A site made mostly of loops, with small nonpolar patches beside charged side chains, asks an antibody to cover hydrophobic surface without stranding polar groups away from water. The target here, a HIT domain-containing protein from Spongiibacter, posed that problem. All structures and binding effects described were computed, and none was measured.

Target sequence: MSDCIFCQIVAGQLPCHEVYRDDQLLCFMDIAPASNGHCLIIPHEHHDDIFTMSDTLLAAVNQFAGRLAPILKAHCQADGIGVHQLNGAAAGQTVFHYHMHLIPAYPGQSIQIHGRAQGDPQQLADNATALREALATGN

Starting antibody Fv: VH: QVQLVQSGAEVKKPGASVKVSCKASGYTFKGYVMHWVRQAPGQGLEWMGRILPFNGEAKYAPRLQDRVTMTRDTSTSTVYMELSSLRSEDTAVYYCARDLFMIDFYWGQGTTVTVSS VL: DVVMTQSPLSLPVTLGQPASISCKSSQSLLNILGYNALNWFQQRPGQSPRRLIYEASYRDSGVPDRFSGSGSGTDFTLKISRVEAEDVGVYYCMQRVTTSWTFGQGTRLEIK

The two are predicted to dock like this:
Amino acid sequence: MSDCIFCQIVAGQLPCHEVYRDDQLLCFMDIAPASNGHCLIIPHEHHDDIFTMSDTLLAAVNQFAGRLAPILKAHCQADGIGVHQLNGAAAGQTVFHYHMHLIPAYPGQSIQIHGRAQGDPQQLADNATALREALATGN
Amino acid sequence: QVQLVQSGAEVKKPGASVKVSCKASGYTFKGYVMHWVRQAPGQGLEWMGRILPFNGEAKYAPRLQDRVTMTRDTSTSTVYMELSSLRSEDTAVYYCARDLFMIDFYWGQGTTVTVSS
Amino acid sequence: DVVMTQSPLSLPVTLGQPASISCKSSQSLLNILGYNALNWFQQRPGQSPRRLIYEASYRDSGVPDRFSGSGSGTDFTLKISRVEAEDVGVYYCMQRVTTSWTFGQGTRLEIK
């Protein structure tokens, strides 16, 4: 899938505000965040959606989400973290490379999955730096 | 601490091949793209290509694609660049580089390759 | 091929004075995410290059604030507000909008 945007990010053809990277996964800030601190977790391997993901890779994504969620919650002073994924166009998927959203949530605020405005690049960079540093110190 | 440590200087005759290694440490090797850039004496920088260590996929500069091969060994966290059919104009310092866009950019120390008759 | 053209190629400067280096590309460096795919590197004599600026205008960690980058699309500028002795070296711009990186010819900064 040479025209996949997330594959291009994995391959270093497109930039991202990187939060975390290991042998299997990349985590970066969504450039059109649903709320401040909205992150995406993707595998390096291209899978259109959940239906071709291996059990091992799904476990890695979920384990990292469990590690990141409390750090993200504290950083954003959020009341909760929404964990979302959309698998297939009928479900609302628009980028066909498997990804999990972590979205900070606050009482009385609804989350818009589509049609979001681009975030402030400096805030995205600051968030990525803070989260990366917190992950490196073990929380 | 991220380190990129390259193999030592080489002297080659025209028509030979050279294989330069770049050993990475201090980060998750498979997760990051590795580039090769060379610099002829007194000249500017020339991109040679890049390799994705997680699957070994490489892309090369069109001017070099017939002569360059990039490989990796994930068990030793090492990438290799091999340039064949050497010419005197291939005399240069060869660098590996790890590009992480908005975080950092690391260069190896450079490997001098001299091609002389 | 994206051609990167720097000017001037030789830049003698008096200590404490400003310096400015131009970099022009043969095509736009805006990627589909809206970032300018342009880096600036400094190479001091006998050393590996060092990134100064990424994405046209962001300073790398540890780079003094007297260095700044600006520009968009095809025209980019690196400025040094007050040149110091340690700034001697060659400066390169580099595009990364395509898979193949291309560098400018280099600008040699010297103290006159």

Residues were numbered sequentially along each chain, not by an antibody scheme. In the starting model, VH CDR1 lay against target R21, D22 and D23, and VH CDR2 against target V10, A11 and H44, while VH CDR3 and VL CDR1 shared the target stretch from L14 to H17. Each mutant was made from, and compared with, the best design so far, called the template.

## Mutant 1

VH F101→S, VH M102→S and VL N31→Y together were predicted to weaken binding greatly. The original residues had covered target G12 and L14 through H17, and the mutant could not be placed reliably. Two serines probably offered too little nonpolar surface, although the tyrosine may also have interfered.

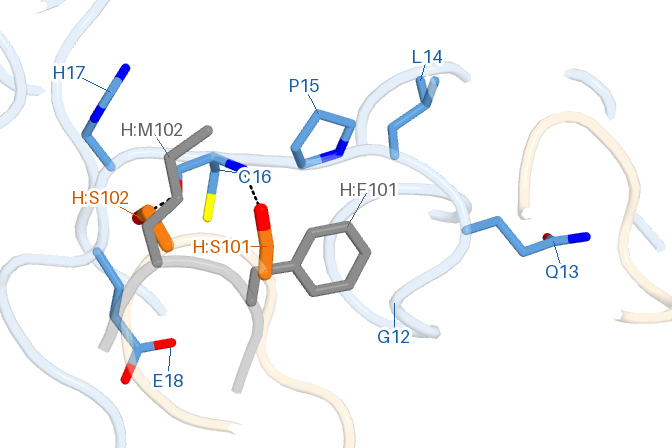
VH F101→S and M102→S beside target G12 through E18, with old side chains gray, new ones orange and target residues blue. Throughout, dashed lines are the polar contacts of just the one model drawn; only those that persist from model to model count as bonds in the text.

## Mutant 2

VH G31→Q alone gave a far poorer predicted binder. The glycine backbone had hydrogen-bonded to target R21, whereas the mutant had no dependable binding geometry. This close backbone approach may have left little room for a side chain.

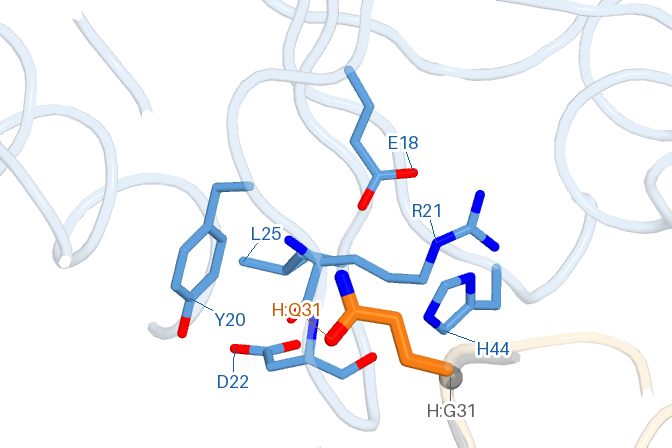
VH G31→Q, overlaid on the template pose, near target E18, R21 and D22.

## Mutant 3

Combining VH M102→S with VL E55→Y sharply weakened predicted binding. The methionine had rested on target P15, C16 and H17, while the glutamate only grazed P15. No convincing complex emerged. Loss of the flexible, nonpolar methionine was a plausible cause, but was not tested alone.

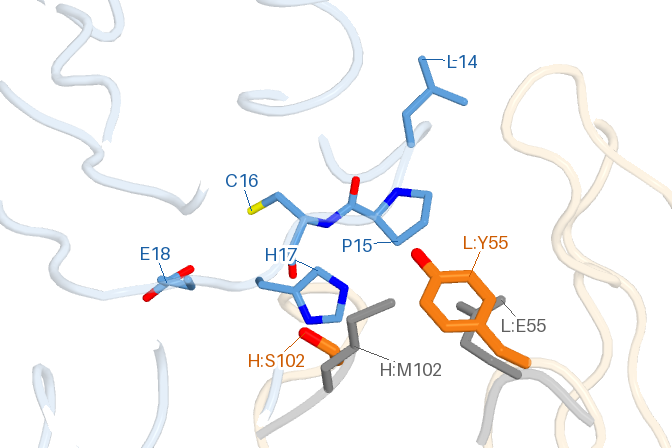
VH M102→S and VL E55→Y, overlaid on the template pose, beside target P15, C16 and H17.

## Mutant 4

VH L52→Y was predicted to weaken binding. Leucine had packed against target A11, and the tyrosine mutant's placement was uncertain. A large ring may have fitted poorly against that small methyl group.

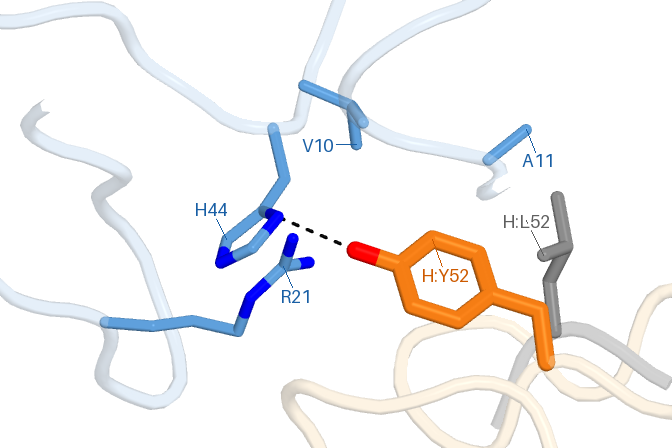
VH L52→Y near target V10, A11 and H44.

## Mutant 5

With VH T28→I and VH L100→D, the antibody was a much poorer predicted binder. The threonine had contacted target D22 and D23, and the leucine had brushed target E18 and R21. New contacts could not be assigned. Either a hydrophobic group beside the aspartates or an added negative charge near E18 could have been unfavorable.

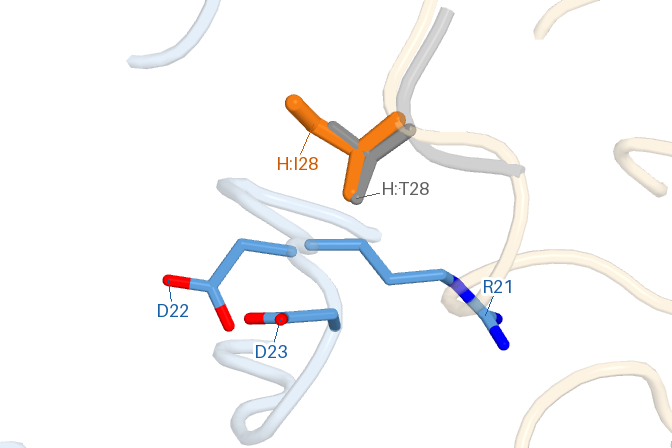
VH T28→I beside target R21, D22 and D23.

## Mutant 6

VH G31→W, VH F101→M and VL R96→T caused a large drop in predicted binding. In the template, the glycine had bonded to target R21, the phenylalanine had covered target G12, L14 and P15, and the arginine had made only glancing contact. The mutant found no settled orientation. Given mutant 2, tryptophan in place of glycine was a likely contributor.

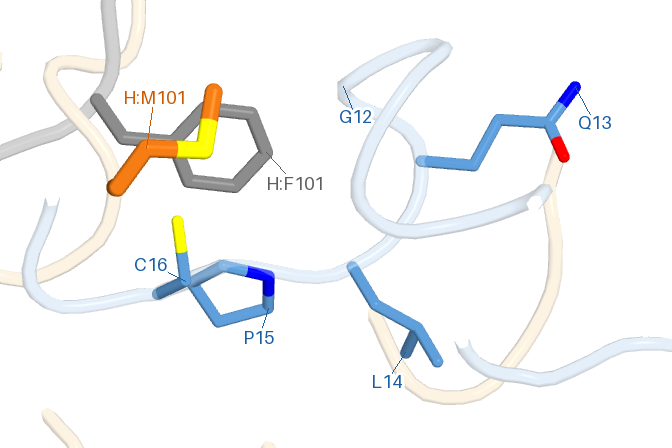
VH F101→M near target G12, L14 and P15.

## Mutant 7

The combination of VH G31→D, VH I103→Q and VL V97→S was predicted to weaken binding severely. The replaced glycine and valine had made backbone hydrogen bonds to target R21 and Q13, respectively, and the isoleucine had lain against target E18 and R132. Without a trustworthy complex, the three effects could not be separated.

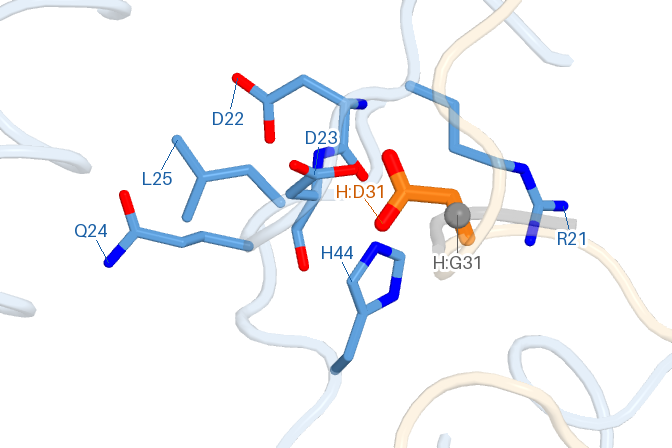
VH G31→D, overlaid on the template pose, near target R21, D22 and D23.

## Mutant 8

VH V33→P with VL V97→T gave a far better predicted binder. Proline packed against target A11, which valine had scarcely reached, and its ring may also have steadied the loop. The VL threonine kept only light contact with target Q13, without the earlier backbone hydrogen bond.

Nearby, VL N31 moved from target L14 to P15, VL L33 gained target P15 and C16, and VL Y35 lost its contact with P15 and its hydrogen bond to target H17. Closer packing at A11 could explain the gain, but neither substitution was isolated. Both entered the template.

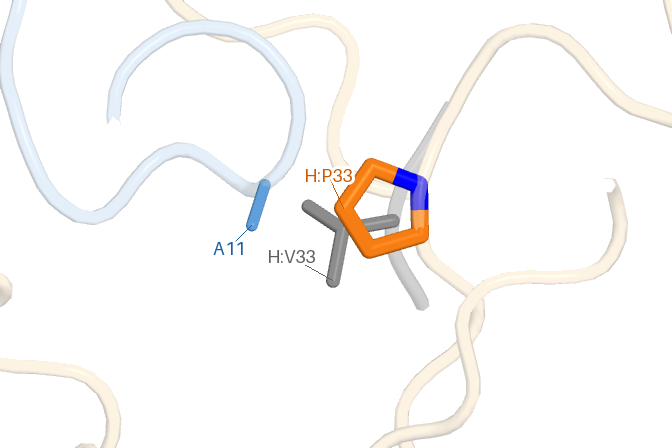
VH V33→P beside target A11.

## Mutant 9

Predicted binding fell steeply with VH F29→Y and VH K59→Q. The phenylalanine backbone had hydrogen-bonded to target D23, while the lysine had no persistent target partner. The mutant's position was unresolved. Because this phenylalanine commonly points inward to support VH CDR1, an added hydroxyl might have disturbed the loop.

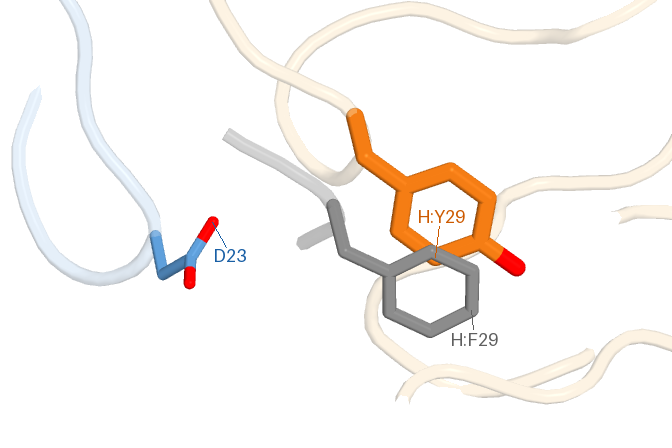
VH F29→Y near target D23.

## Mutant 10

VH L52→I alone made a much poorer predicted binder. Isoleucine lost leucine's contact with target A11, and the antibody shifted. VH K30 lost its backbone hydrogen bond to target D23, and VH F54 left target V10 and H44. New contacts with target I5, L14 and P15 did not compensate. Together with the tyrosine result, this suggested that side-chain shape mattered here beyond hydrophobicity.

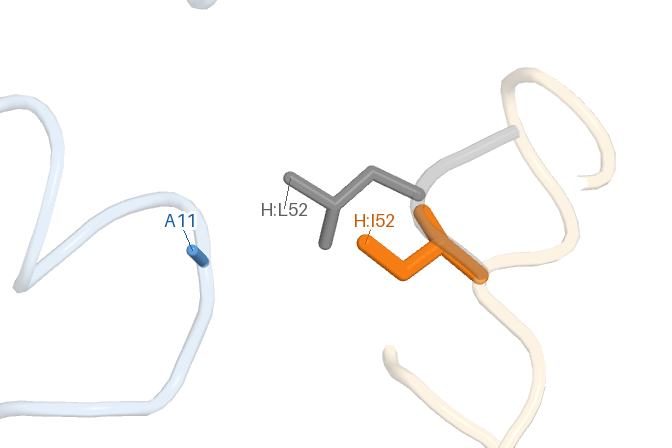
VH L52→I beside target A11.

## Mutant 11

VH F101→P and VL R96→F were predicted to weaken binding greatly. Proline met target P15 where phenylalanine had met G12, and the VL position remained peripheral. VH M102 gained target P15 and C16, but VH F54 lost target V10, and VL N31 and L33 left P15. These exchanges did not clearly explain so large a loss.

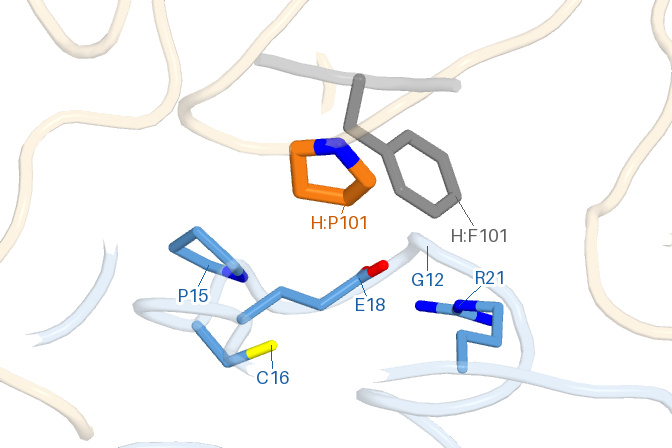
VH F101→P near target G12, P15 and C16.

## Mutant 12

VH T28→Y, VH F54→H and VL L33→W produced a far poorer predicted binder. The threonine had hydrogen-bonded to target D23, the phenylalanine had covered target V10, H44 and E45, and the leucine had fitted against target P15, C16 and I31. No reliable arrangement replaced these contacts. Added bulk at two positions and greater polarity at the other were all possible causes.

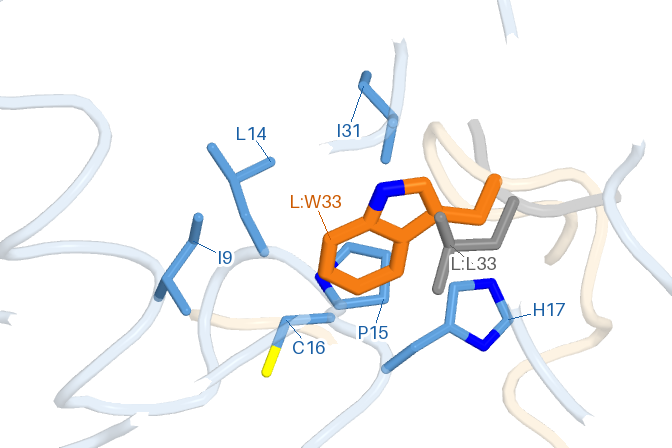
VL L33→W, overlaid on the template pose, near target P15, C16 and I31.

## Mutant 13

Together, VH T28→S, VH F101→T and VH F105→W were predicted to strengthen binding. Serine stayed against target D22 but gave up the hydrogen bonds to D23. Threonine at VH 101 contacted target P15 instead of G12, and tryptophan made no lasting target contact. VH M102 gained target P15 and C16, VL N31 returned to target L14, and VH F54 lost target V10.

Similar rearrangements had accompanied the loss in mutant 11, so contacts alone did not explain this gain. All three substitutions were carried forward.

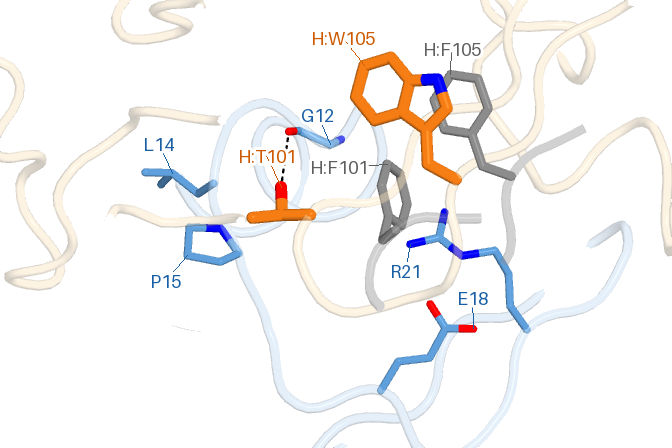
VH F101→T and F105→W with target G12, P15, E18 and R21.

## Mutant 14

VH G31→R, VH K59→S and VL Y35→T sharply reduced predicted binding. The template's glycine had bonded to target R21, its lysine had no steady target contact, and its tyrosine had regained target P15 and the hydrogen bond to H17. The mutant could not be positioned with confidence. Crowding at VH 31 and threonine's shorter reach may both have contributed.

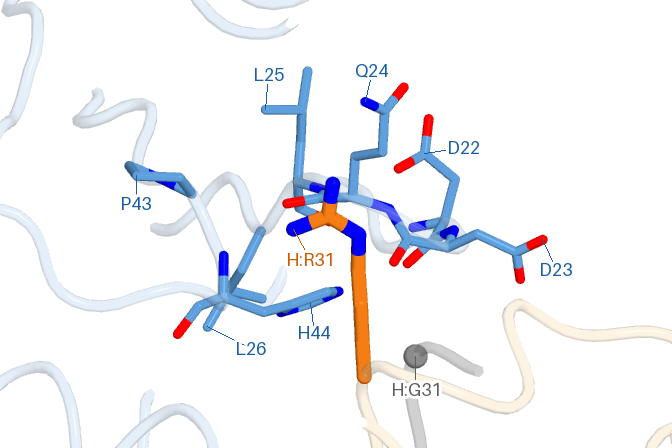
VH G31→R, overlaid on the template pose, near target D22, D23 and H44.

## Mutant 15

The mutant carrying VH G31→N, VH I103→K and VL N31→V was a far poorer predicted binder. The original VH residues had engaged target R21, E18 and R132, and the VL asparagine had touched target L14. The new interface was undefined. Glycine replacement was again suspect, and lysine might also have been repelled by R132.

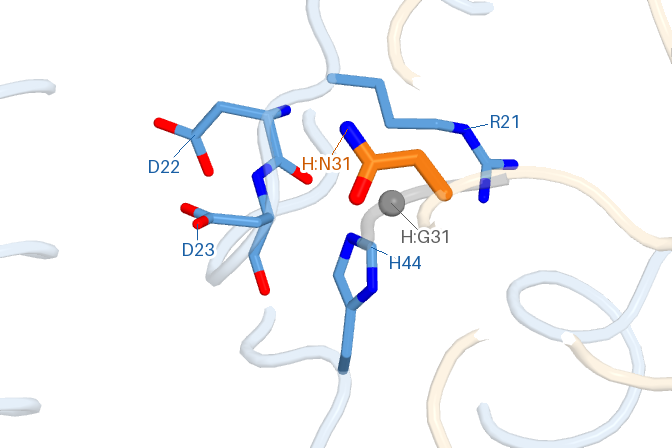
VH G31→N near target R21, D22 and D23.

## Mutant 16

VH I103→G with VL N31→L weakened predicted binding. Glycine lost the packing against target E18 and R132, and leucine contacted target P15 instead of L14. VL I32 and L33 also left L14, and VH M102 left target C16. Reduced nonpolar coverage probably outweighed gains that included a VL T99 backbone hydrogen bond to target Q13.

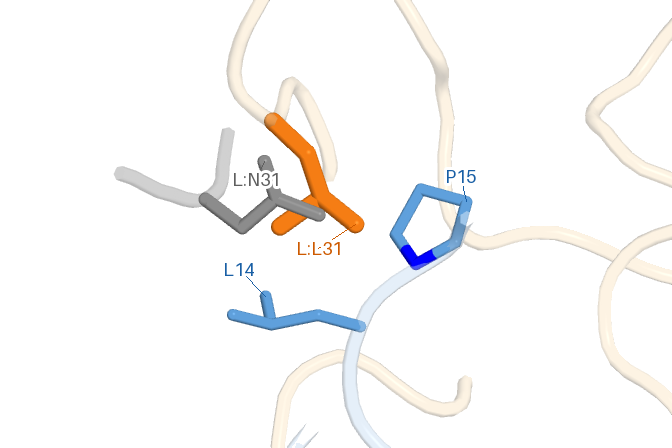
VL N31→L beside target L14 and P15.

## Mutant 17

VH L100→S alone gave a better predicted binder. Leucine had leaned on target R21, whereas serine had no stable target contact. VH Y32 now packed against target E18 and hydrogen-bonded to it, while VH I103 lost that residue. The smaller side chain may have let the tyrosine hydroxyl reach the carboxylate, giving it a polar partner. The substitution was retained.

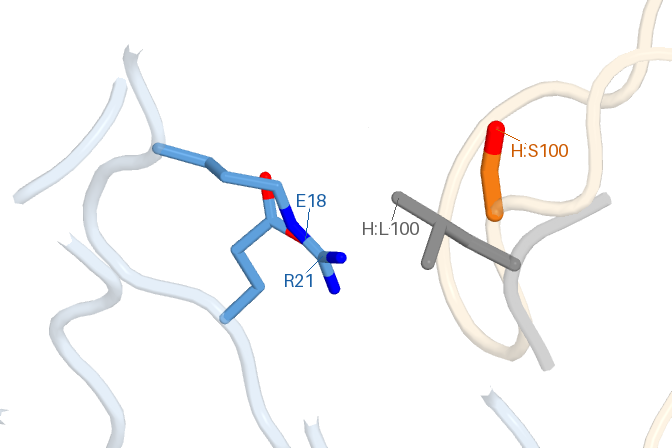
VH L100→S near target E18 and R21.

## The resulting interface

The best design overall carried VH T28→S, V33→P, L100→S, F101→T and F105→W, plus VL V97→T. It was a far better predicted binder than the start, with a confidently modelled interface.

Final sequence: VH: QVQLVQSGAEVKKPGASVKVSCKASGYSFKGYPMHWVRQAPGQGLEWMGRILPFNGEAKYAPRLQDRVTMTRDTSTSTVYMELSSLRSEDTAVYYCARDSTMIDWYWGQGTTVTVSS VL: DVVMTQSPLSLPVTLGQPASISCKSSQSLLNILGYNALNWFQQRPGQSPRRLIYEASYRDSGVPDRFSGSGSGTDFTLKISRVEAEDVGVYYCMQRTTTSWTFGQGTRLEIK

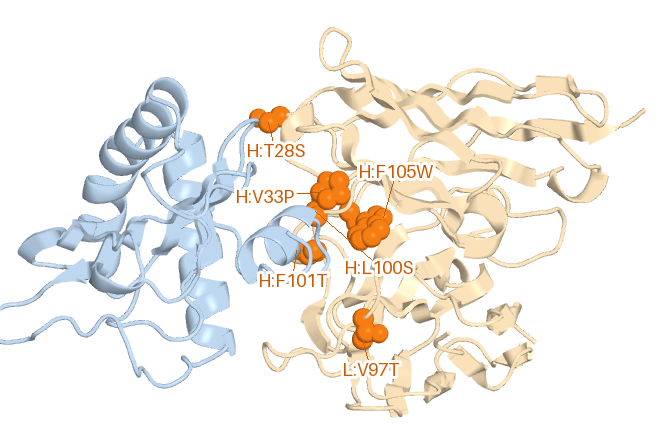
The whole final complex, with the target pale blue, the antibody pale orange and side chains that differ from the start as orange spheres.

Along the target's charged stretch, the predictions favored close backbone approach and polar partners: VH K30 and G31 backbone hydrogen bonds to target D23 and R21, a small hydroxyl residue at VH 28, and VH Y32 bonded to target E18, with serine preferred to leucine at VH 100. Elsewhere they favored fitted, largely nonpolar packing, with VH P33 and L52 on target A11 and VH F54 on target V10, H44 and E45. The target stretch from L14 to H17 was covered by VH T101 and M102 and by VL N31, I32, L33 and Y35, the last also hydrogen-bonding to H17.

The clearest changes to avoid were glutamine in place of VH G31 and isoleucine or tyrosine in place of VH L52. Every other replacement of VH G31 also accompanied weaker predicted binding, as did shortening VH M102 or VL Y35 and replacing VH I103 or VL N31, although that evidence came only from combined substitutions.